# Designing a minibinder against a DUF2769 protein

The target is a DUF2769 domain-containing protein from Methanobacteriaceae, and the sequence here may be just one domain of it.

Target sequence: MDKFEELIAELNELSDEDKNQRIRELEADCVCPICPTFNQCAKDAGENIFCLKEESNCINTEKGCMCPTCPFAAAYKIGVIHNFYCKRGGELKQREG

Starting binder, a 79-residue minibinder: GPLTEEDEKVIEKFAEFMKKFSKELVDYFVSYFEKNGAEAAARFMLANGFASRKTVERLAKNPEFREAVKKILEEVKNQ

This is the structural model for those sequences.
């Protein structure tokens, strides 16, 4: 089980409240809001950390991907083989394909 | 080893991509690549579709690639 799978398992063991708090902590390292592919619609909707959550309802065009340089993605060893999570789906979704 | 014509095209795509960003984002990328080296730039190129995995793995170990990346980072810092 890799580091990302361990994170998912950890989150699934938490209460909803504790999971939400853990996710807020992880969002602190998220660089999606400064990514060239991120847009105002996503910002107004409060969307981020797409790799852990799911693809955006706002983002339709890939304009470059920062995931390989993201501290969160690097820490959990994702963001290179799978990327553009904001458009293509989160890490778990992309692992299924 | 010397960079091939294909390698130079990959590096040119990276340079053009880096030139499109705001100052804040350029500063982020430059800091990241300076800290993490040419291997990090190669992984970025792979993720963004500039080169195949085979090409990226070879470039990551090439001293001429390392120098080319360093030059690009200096150029974009100064634009």
């Amino acid at each position: 089980m890799d580091k990302f799978e361990e994170l998912i398992a950890e989150l699934n063991e938490l209460s909803d409240e504790d999971k939400n708090q853990r996710i807020r902590e992880l969002e602190a390292d998220c660089v999606c809001p400064i990514c060239p592919t991120f847009n105002q619609c996503a910002k107004d909707a409060g969307e981020n950390i797409f790799c852990l959550k799911e693809e955006s309802n706002c983002i339709n065009t890939e304009k470059g991907c920062m995931c390989p340089t993201c501290p969160f993605a690097a820490a959990y060893k994702i963001g290179v083989i799978h990327n553009f999570y904001c458009k293509r789906g989160g890490e778990l979704k992309q692992r299924e394909g | 080893g010397p960079l091939t014509e294909e390698d130079e095209k990959v590096i040119e795509k990276f340079a053009e991509f880096m030139k499109k960003f705001s100052k804040e984002l350029v500063d982020y990328f430059v800091s990241y690549f300076e800290k993490n080296g040419a291997e990090a730039a190669a992984r970025f190129m792979l993720a963004n579709g500039f080169a195949s995995r085979k090409t990226v793995e070879r470039l990551a170990k090439n001293p001429e690639f390392r120098e080319a990346v360093k030059k690009i980072l200096e150029e974009v810092k100064n634009q």

The target's site combines helical residues (Val31, Ile34, Pro68, Thr69 and Pro71) with loop residues (Pro36, Lys63 to Met66, Gly79 to Ile81, Asn83 and Phe84). Nothing here has been tested at the bench: every structure and every effect on binding is a model's prediction.

Each design makes replacements in the working design, the best so far, and is compared with it. We begin with a binder that the model cannot place reliably on the target.

## Binder helices 2 and 3

What does Met45Leu do in helix 3?

Result: The ranking is about the same. Trading a flexible hydrophobic side chain for a branched one leaves the binder's placement uncertain, and we keep the starting sequence.

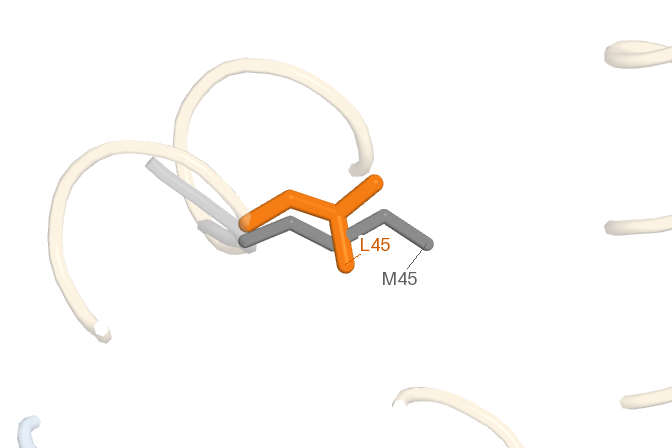
Met45Leu, with the old side chain gray and the new one orange; target residues, blue in these close-ups, are too distant to appear here. Dashes in these pictures mark polar contacts in a single prediction; the text follows the consensus of the predictions, so the two can differ.

How about Leu25Ile and Phe33Ser in helix 2, with Ala47Tyr and Asn48Glu in helix 3?

Result: This design ranks worse and is dropped. Neither version docks convincingly, so contacts cannot tell us which replacement is responsible.

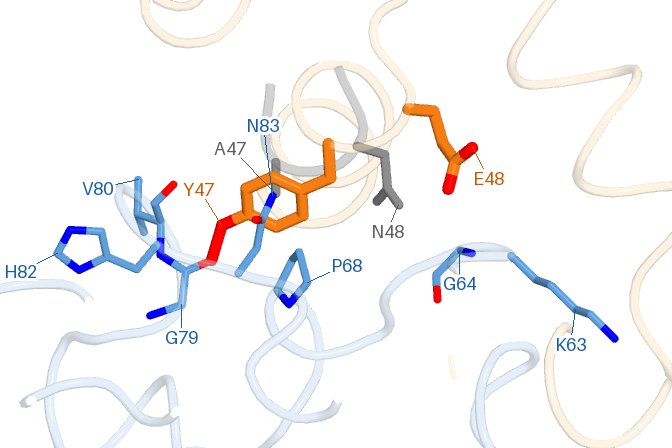
Ala47Tyr and Asn48Glu, with target residues including Lys63, Pro68, Val80 and Asn83.

What happens with Leu25Gln, Tyr28Phe and Tyr32Phe in helix 2, plus Leu46Met in helix 3?

Result: The design scores about level with the start and is set aside. With two aromatic hydroxyls removed and position 25 made polar, there is still no dependable binding geometry.

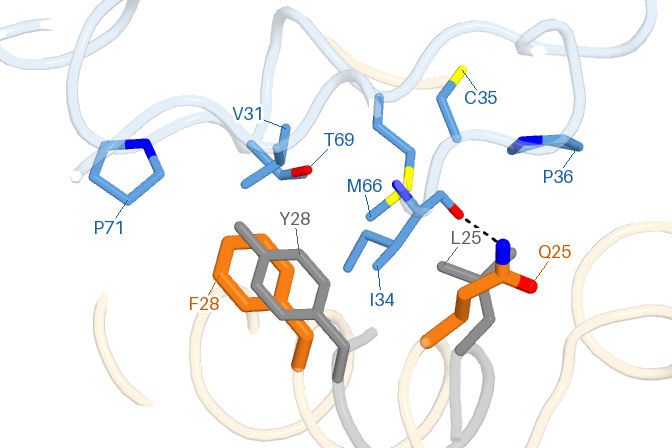
Tyr28Phe and Leu25Gln, with target residues including Ile34, Pro36, Met66 and Thr69.

And Tyr28His and Ser31Lys in helix 2, combined with Arg43Asp and Met45Phe in helix 3?

Result: The modelled interface improves, and all four replacements enter the working design. The binder now has a defined placement. Its His28 rests against target Ile34 and Thr69, hydrogen-bonding to both the backbone and side chain of Thr69. Binder Asp43 meets target Val80, while Lys31 and Phe45 make no consistent contact. His28 is a plausible contributor, but this design cannot divide the credit.

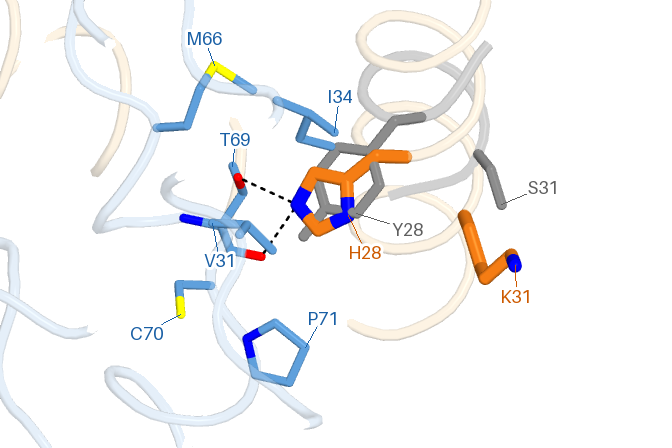
Tyr28His and Ser31Lys, with target residues including Val31, Ile34, Thr69 and Pro71.

## Around target Pro36, Ile34 and Thr69

What comes of Phe21Gln, in the binder loop before helix 2?

Result: It ranks far better, and Gln21 is carried forward. Both side chains touch target Pro36. Elsewhere, binder Phe17 gains contact with Pro36, and binder Tyr32 with target Pro68. A polar residue here may let the neighboring parts settle more favorably, though the contact at position 21 does not itself explain the gain.

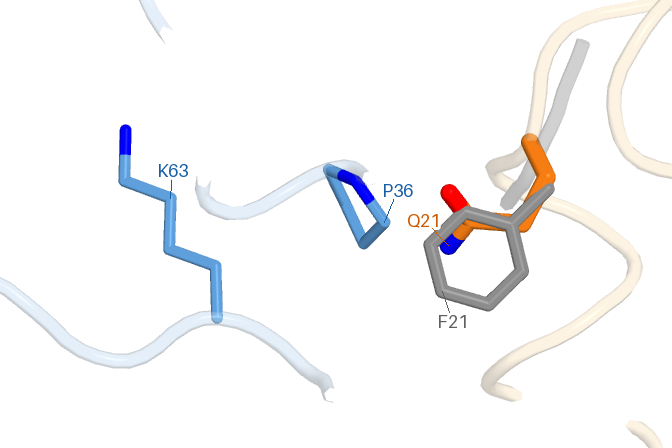
Phe21Gln beside target Pro36 and Lys63.

How does His28Leu fare in helix 2?

Result: It scores below the working design, so histidine stays. Leucine leaves target Ile34 and Thr69 for Val31 and Pro71, and its hydrocarbon side chain cannot make histidine's hydrogen bonds. Binder Phe17 reaches target Met66 and binder Tyr32 bonds to the Pro68 backbone, but these additions apparently do not compensate.

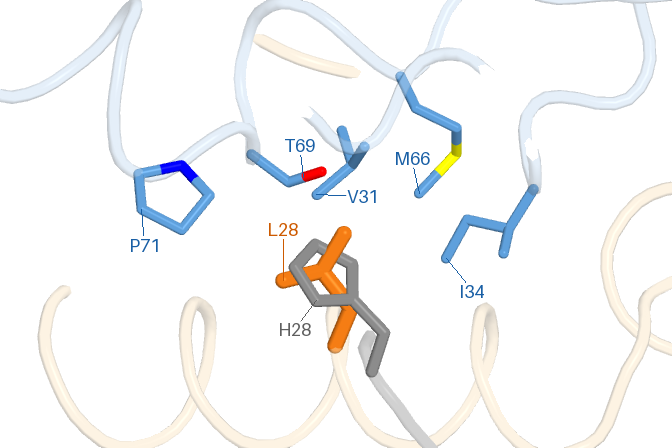
His28Leu among target Val31, Ile34, Met66, Thr69 and Pro71.

What about Glu24Leu, earlier in the same helix?

Result: The ranking hardly moves, and Glu24 remains. Glutamate lies against target Ile34, whereas leucine only grazes it. A hydrophobic neighbor on the target does not guarantee a gain from a hydrophobic replacement.

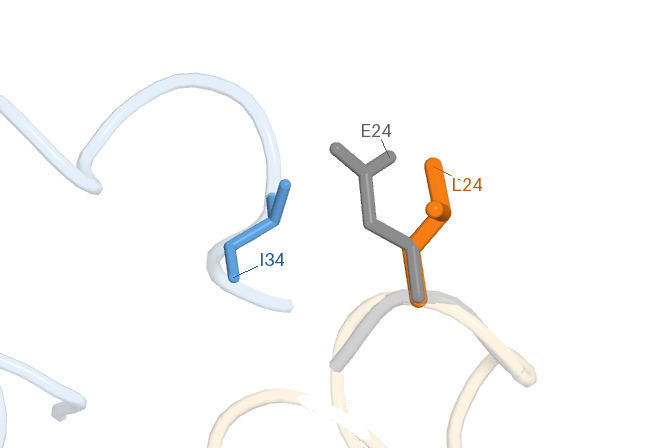
Glu24Leu next to target Ile34.

What does His28Tyr, a return to the starting residue, do?

Result: The design ranks lower and is discarded. Tyrosine touches target Val31, Ile34, Met66 and Thr69 and keeps the hydrogen bond to the Thr69 backbone, but loses the one to its side chain. Binder Ala47 gains target Asn83, while the binder's Tyr32 loses Pro68 and its Phe44 loses Met66. Together with the leucine result, this suggests that histidine's compact polar ring is especially well matched to Thr69.

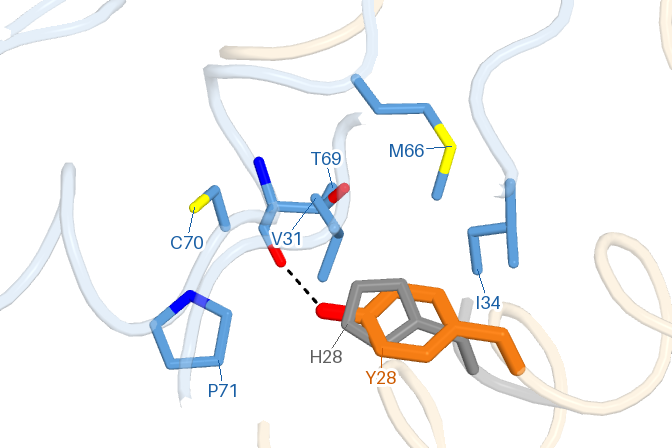
His28Tyr with target residues including Val31, Ile34, Met66 and Thr69.

## Target Met66 and the neighboring loops

How does the interface respond to Phe44Asn in helix 3?

Result: It deteriorates sharply in the model, and Phe44 is retained. The phenyl ring covers target Met66 and Thr69; asparagine gives up both for a hydrogen bond to the Cys65 backbone. Binder Tyr32 also loses target Pro68, although binder Ala47 gains Asn83. The new bond seems a poor trade for nonpolar packing.

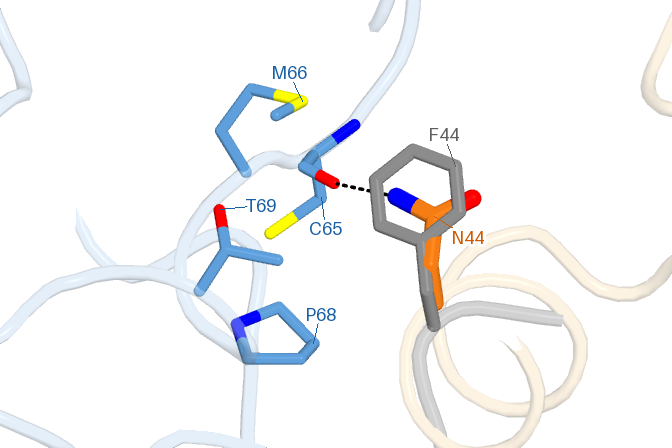
Phe44Asn near target Cys65, Met66, Pro68 and Thr69.

Back in the binder loop, what is the effect of Gln21Leu?

Result: This design ranks far worse, so we keep glutamine. Leucine still touches target Pro36, and binder Tyr32 adds a hydrogen bond to the Pro68 backbone, so the contacts leave the drop unexplained. Since glutamine outranks both phenylalanine and leucine, the position appears to prefer polarity, perhaps because it remains partly exposed to water.

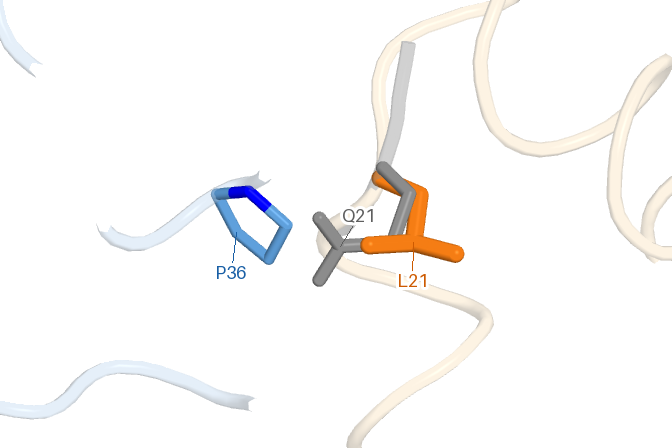
Gln21Leu beside target Pro36.

Where does Phe44Met land?

Result: It scores below the working design and is not adopted. Methionine keeps target Met66 and Thr69 and adds Pro68. Binder Phe29 gains Met66, binder Leu46 gains Val80, and binder Tyr32 swaps its packing against Pro68 for a hydrogen bond to that residue's backbone. More contacts need not rank higher: a flat, rigid ring may fit this surface better than a flexible chain.

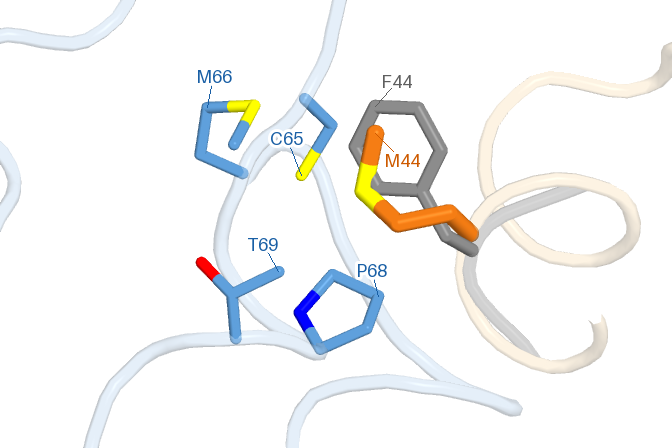
Phe44Met with target Cys65, Met66, Pro68 and Thr69.

What happens with Phe17Trp in helix 1?

Result: The two designs rank about equally, and Phe17 stays. Both rings lie against target Pro36 and Gly64, and tryptophan adds a hydrogen bond to the Lys63 backbone. There seems to be room for the larger ring, but no clear reward.

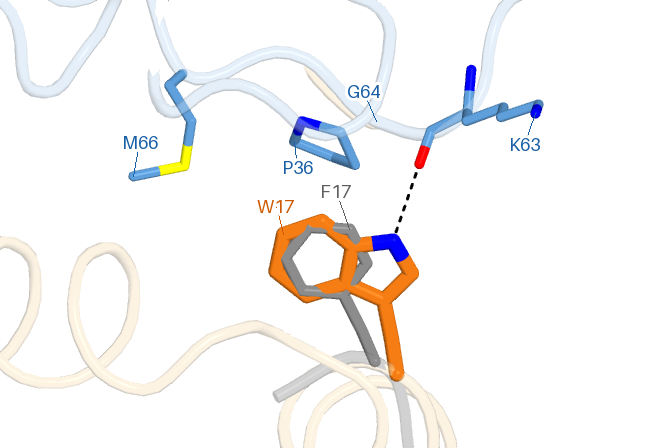
Phe17Trp near target Pro36, Lys63, Gly64 and Met66.

And Asp43Leu in helix 3?

Result: The ranking is essentially unchanged, so Asp43 remains. Either residue contacts target Val80. Leucine looks like the natural partner for valine, yet this spot appears to accept charged and hydrophobic side chains alike.

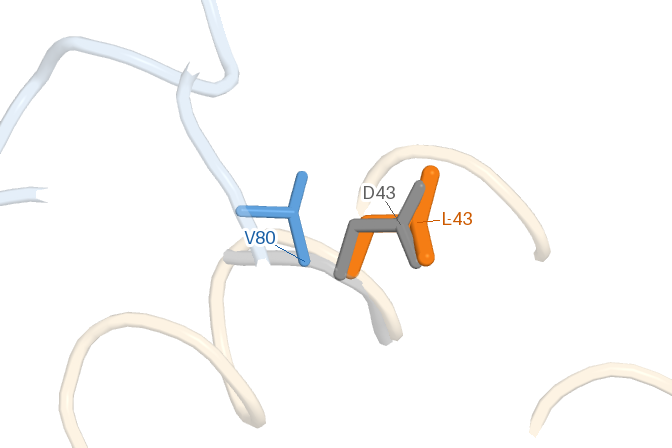
Asp43Leu next to target Val80.

What follows from Leu25Tyr in helix 2?

Result: The design scores far below the working one and is dropped. Leucine spans target Pro36 and Met66, but tyrosine keeps only Met66. Binder His28 gains Met66 and binder Tyr32 bonds to the Pro68 backbone, while binder Phe44 loses both Met66 and Thr69. The bulkier ring probably crowds this region and disturbs the packing of Phe44.

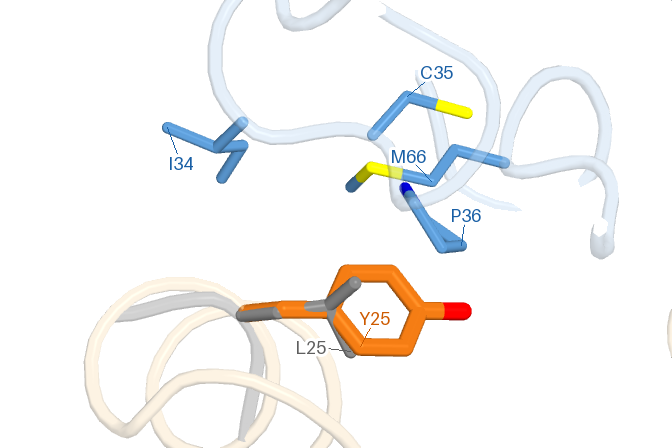
Leu25Tyr among target Ile34, Cys35, Pro36 and Met66.

## Helix 3 and the wider binding face

What does Ala40Gly do in helix 3?

Result: It ranks higher, and Gly40 joins the working design. Neither residue has a lasting contact with the target, but binder Ala47, farther along the helix, now reaches target Asn83. Removing a methyl group may let the helix shift slightly, an indirect effect that the contacts cannot confirm.

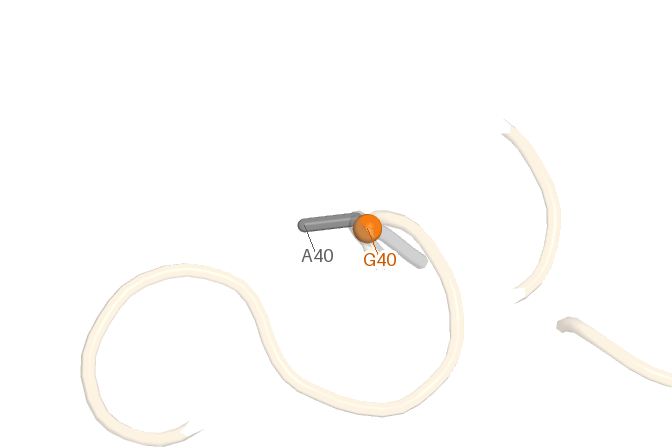
Ala40Gly, with no target residue near enough to be drawn.

How do Phe17Tyr, His28Leu, Phe44Tyr and Arg53Ile, one in each of helices 1 to 4, fare together?

Result: The modelled interface deteriorates greatly, and none is kept. Binder Tyr17 holds target Gly64 but loses Pro36. Leu28 touches target Val31, Met66 and Thr69 without histidine's hydrogen bonds. Tyr44 bonds to the target's Cys65 backbone and meets Pro68 and Thr69, but loses Met66. Ile53 gives up arginine's faint contact with target Ile81. His28Leu ranked worse alone and probably contributes, but the other effects cannot be separated.

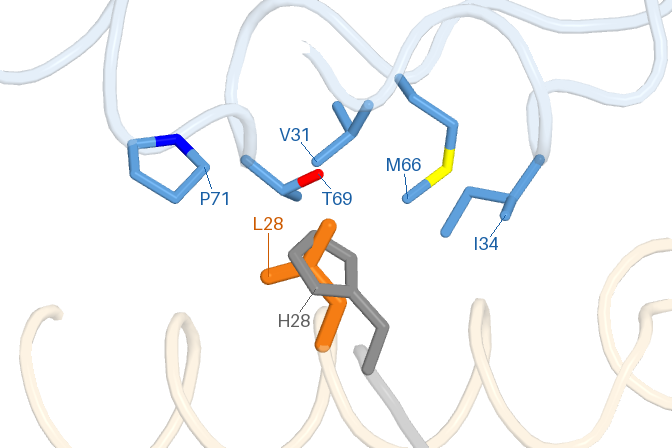
His28Leu, one of this design's replacements, with target Val31, Ile34, Met66, Thr69 and Pro71.

## What the target wants from a binder

The best design overall carries Phe21Gln, Tyr28His, Ser31Lys, Ala40Gly, Arg43Asp and Met45Phe. It ranks far better than the start, and its interface is confidently predicted.

Final binder: GPLTEEDEKVIEKFAEFMKKQSKELVDHFVKYFEKNGAEGAADFFLANGFASRKTVERLAKNPEFREAVKKILEEVKNQ

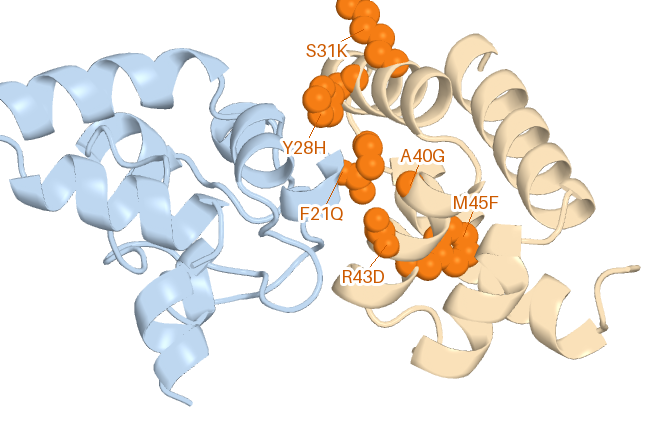
The final complex, with the target pale blue, the binder pale orange and side chains that differ from the start shown as orange spheres.

The predictions favor nonpolar packing over target Pro36, Met66 and Thr69, with carefully placed polar groups. On the binder, that means histidine at 28 to hydrogen-bond with Thr69, phenylalanine at 44 over Met66 and Thr69, and leucine at 25 between Pro36 and Met66. They also favor polar glutamine at 21 beside Pro36, and glycine over alanine at 40, away from direct contact.

Binder position 17 takes phenylalanine or tryptophan against Pro36 and Gly64, while 24 and 43 accept either their acidic residues or leucine. Binder Phe29 and Tyr32 also contact target Thr69, Tyr32 and Ala47 meet Pro68, Ala47 reaches Asn83, and Asn48 bonds to the Cys65 backbone, though none of these was varied alone.

The replacements to avoid, by these predictions, are leucine or phenylalanine at 21, tyrosine at 25, leucine or tyrosine at 28, and asparagine or methionine at 44. An extra contact or hydrogen bond is not expected to help if it disrupts the fit around target Met66 and Thr69.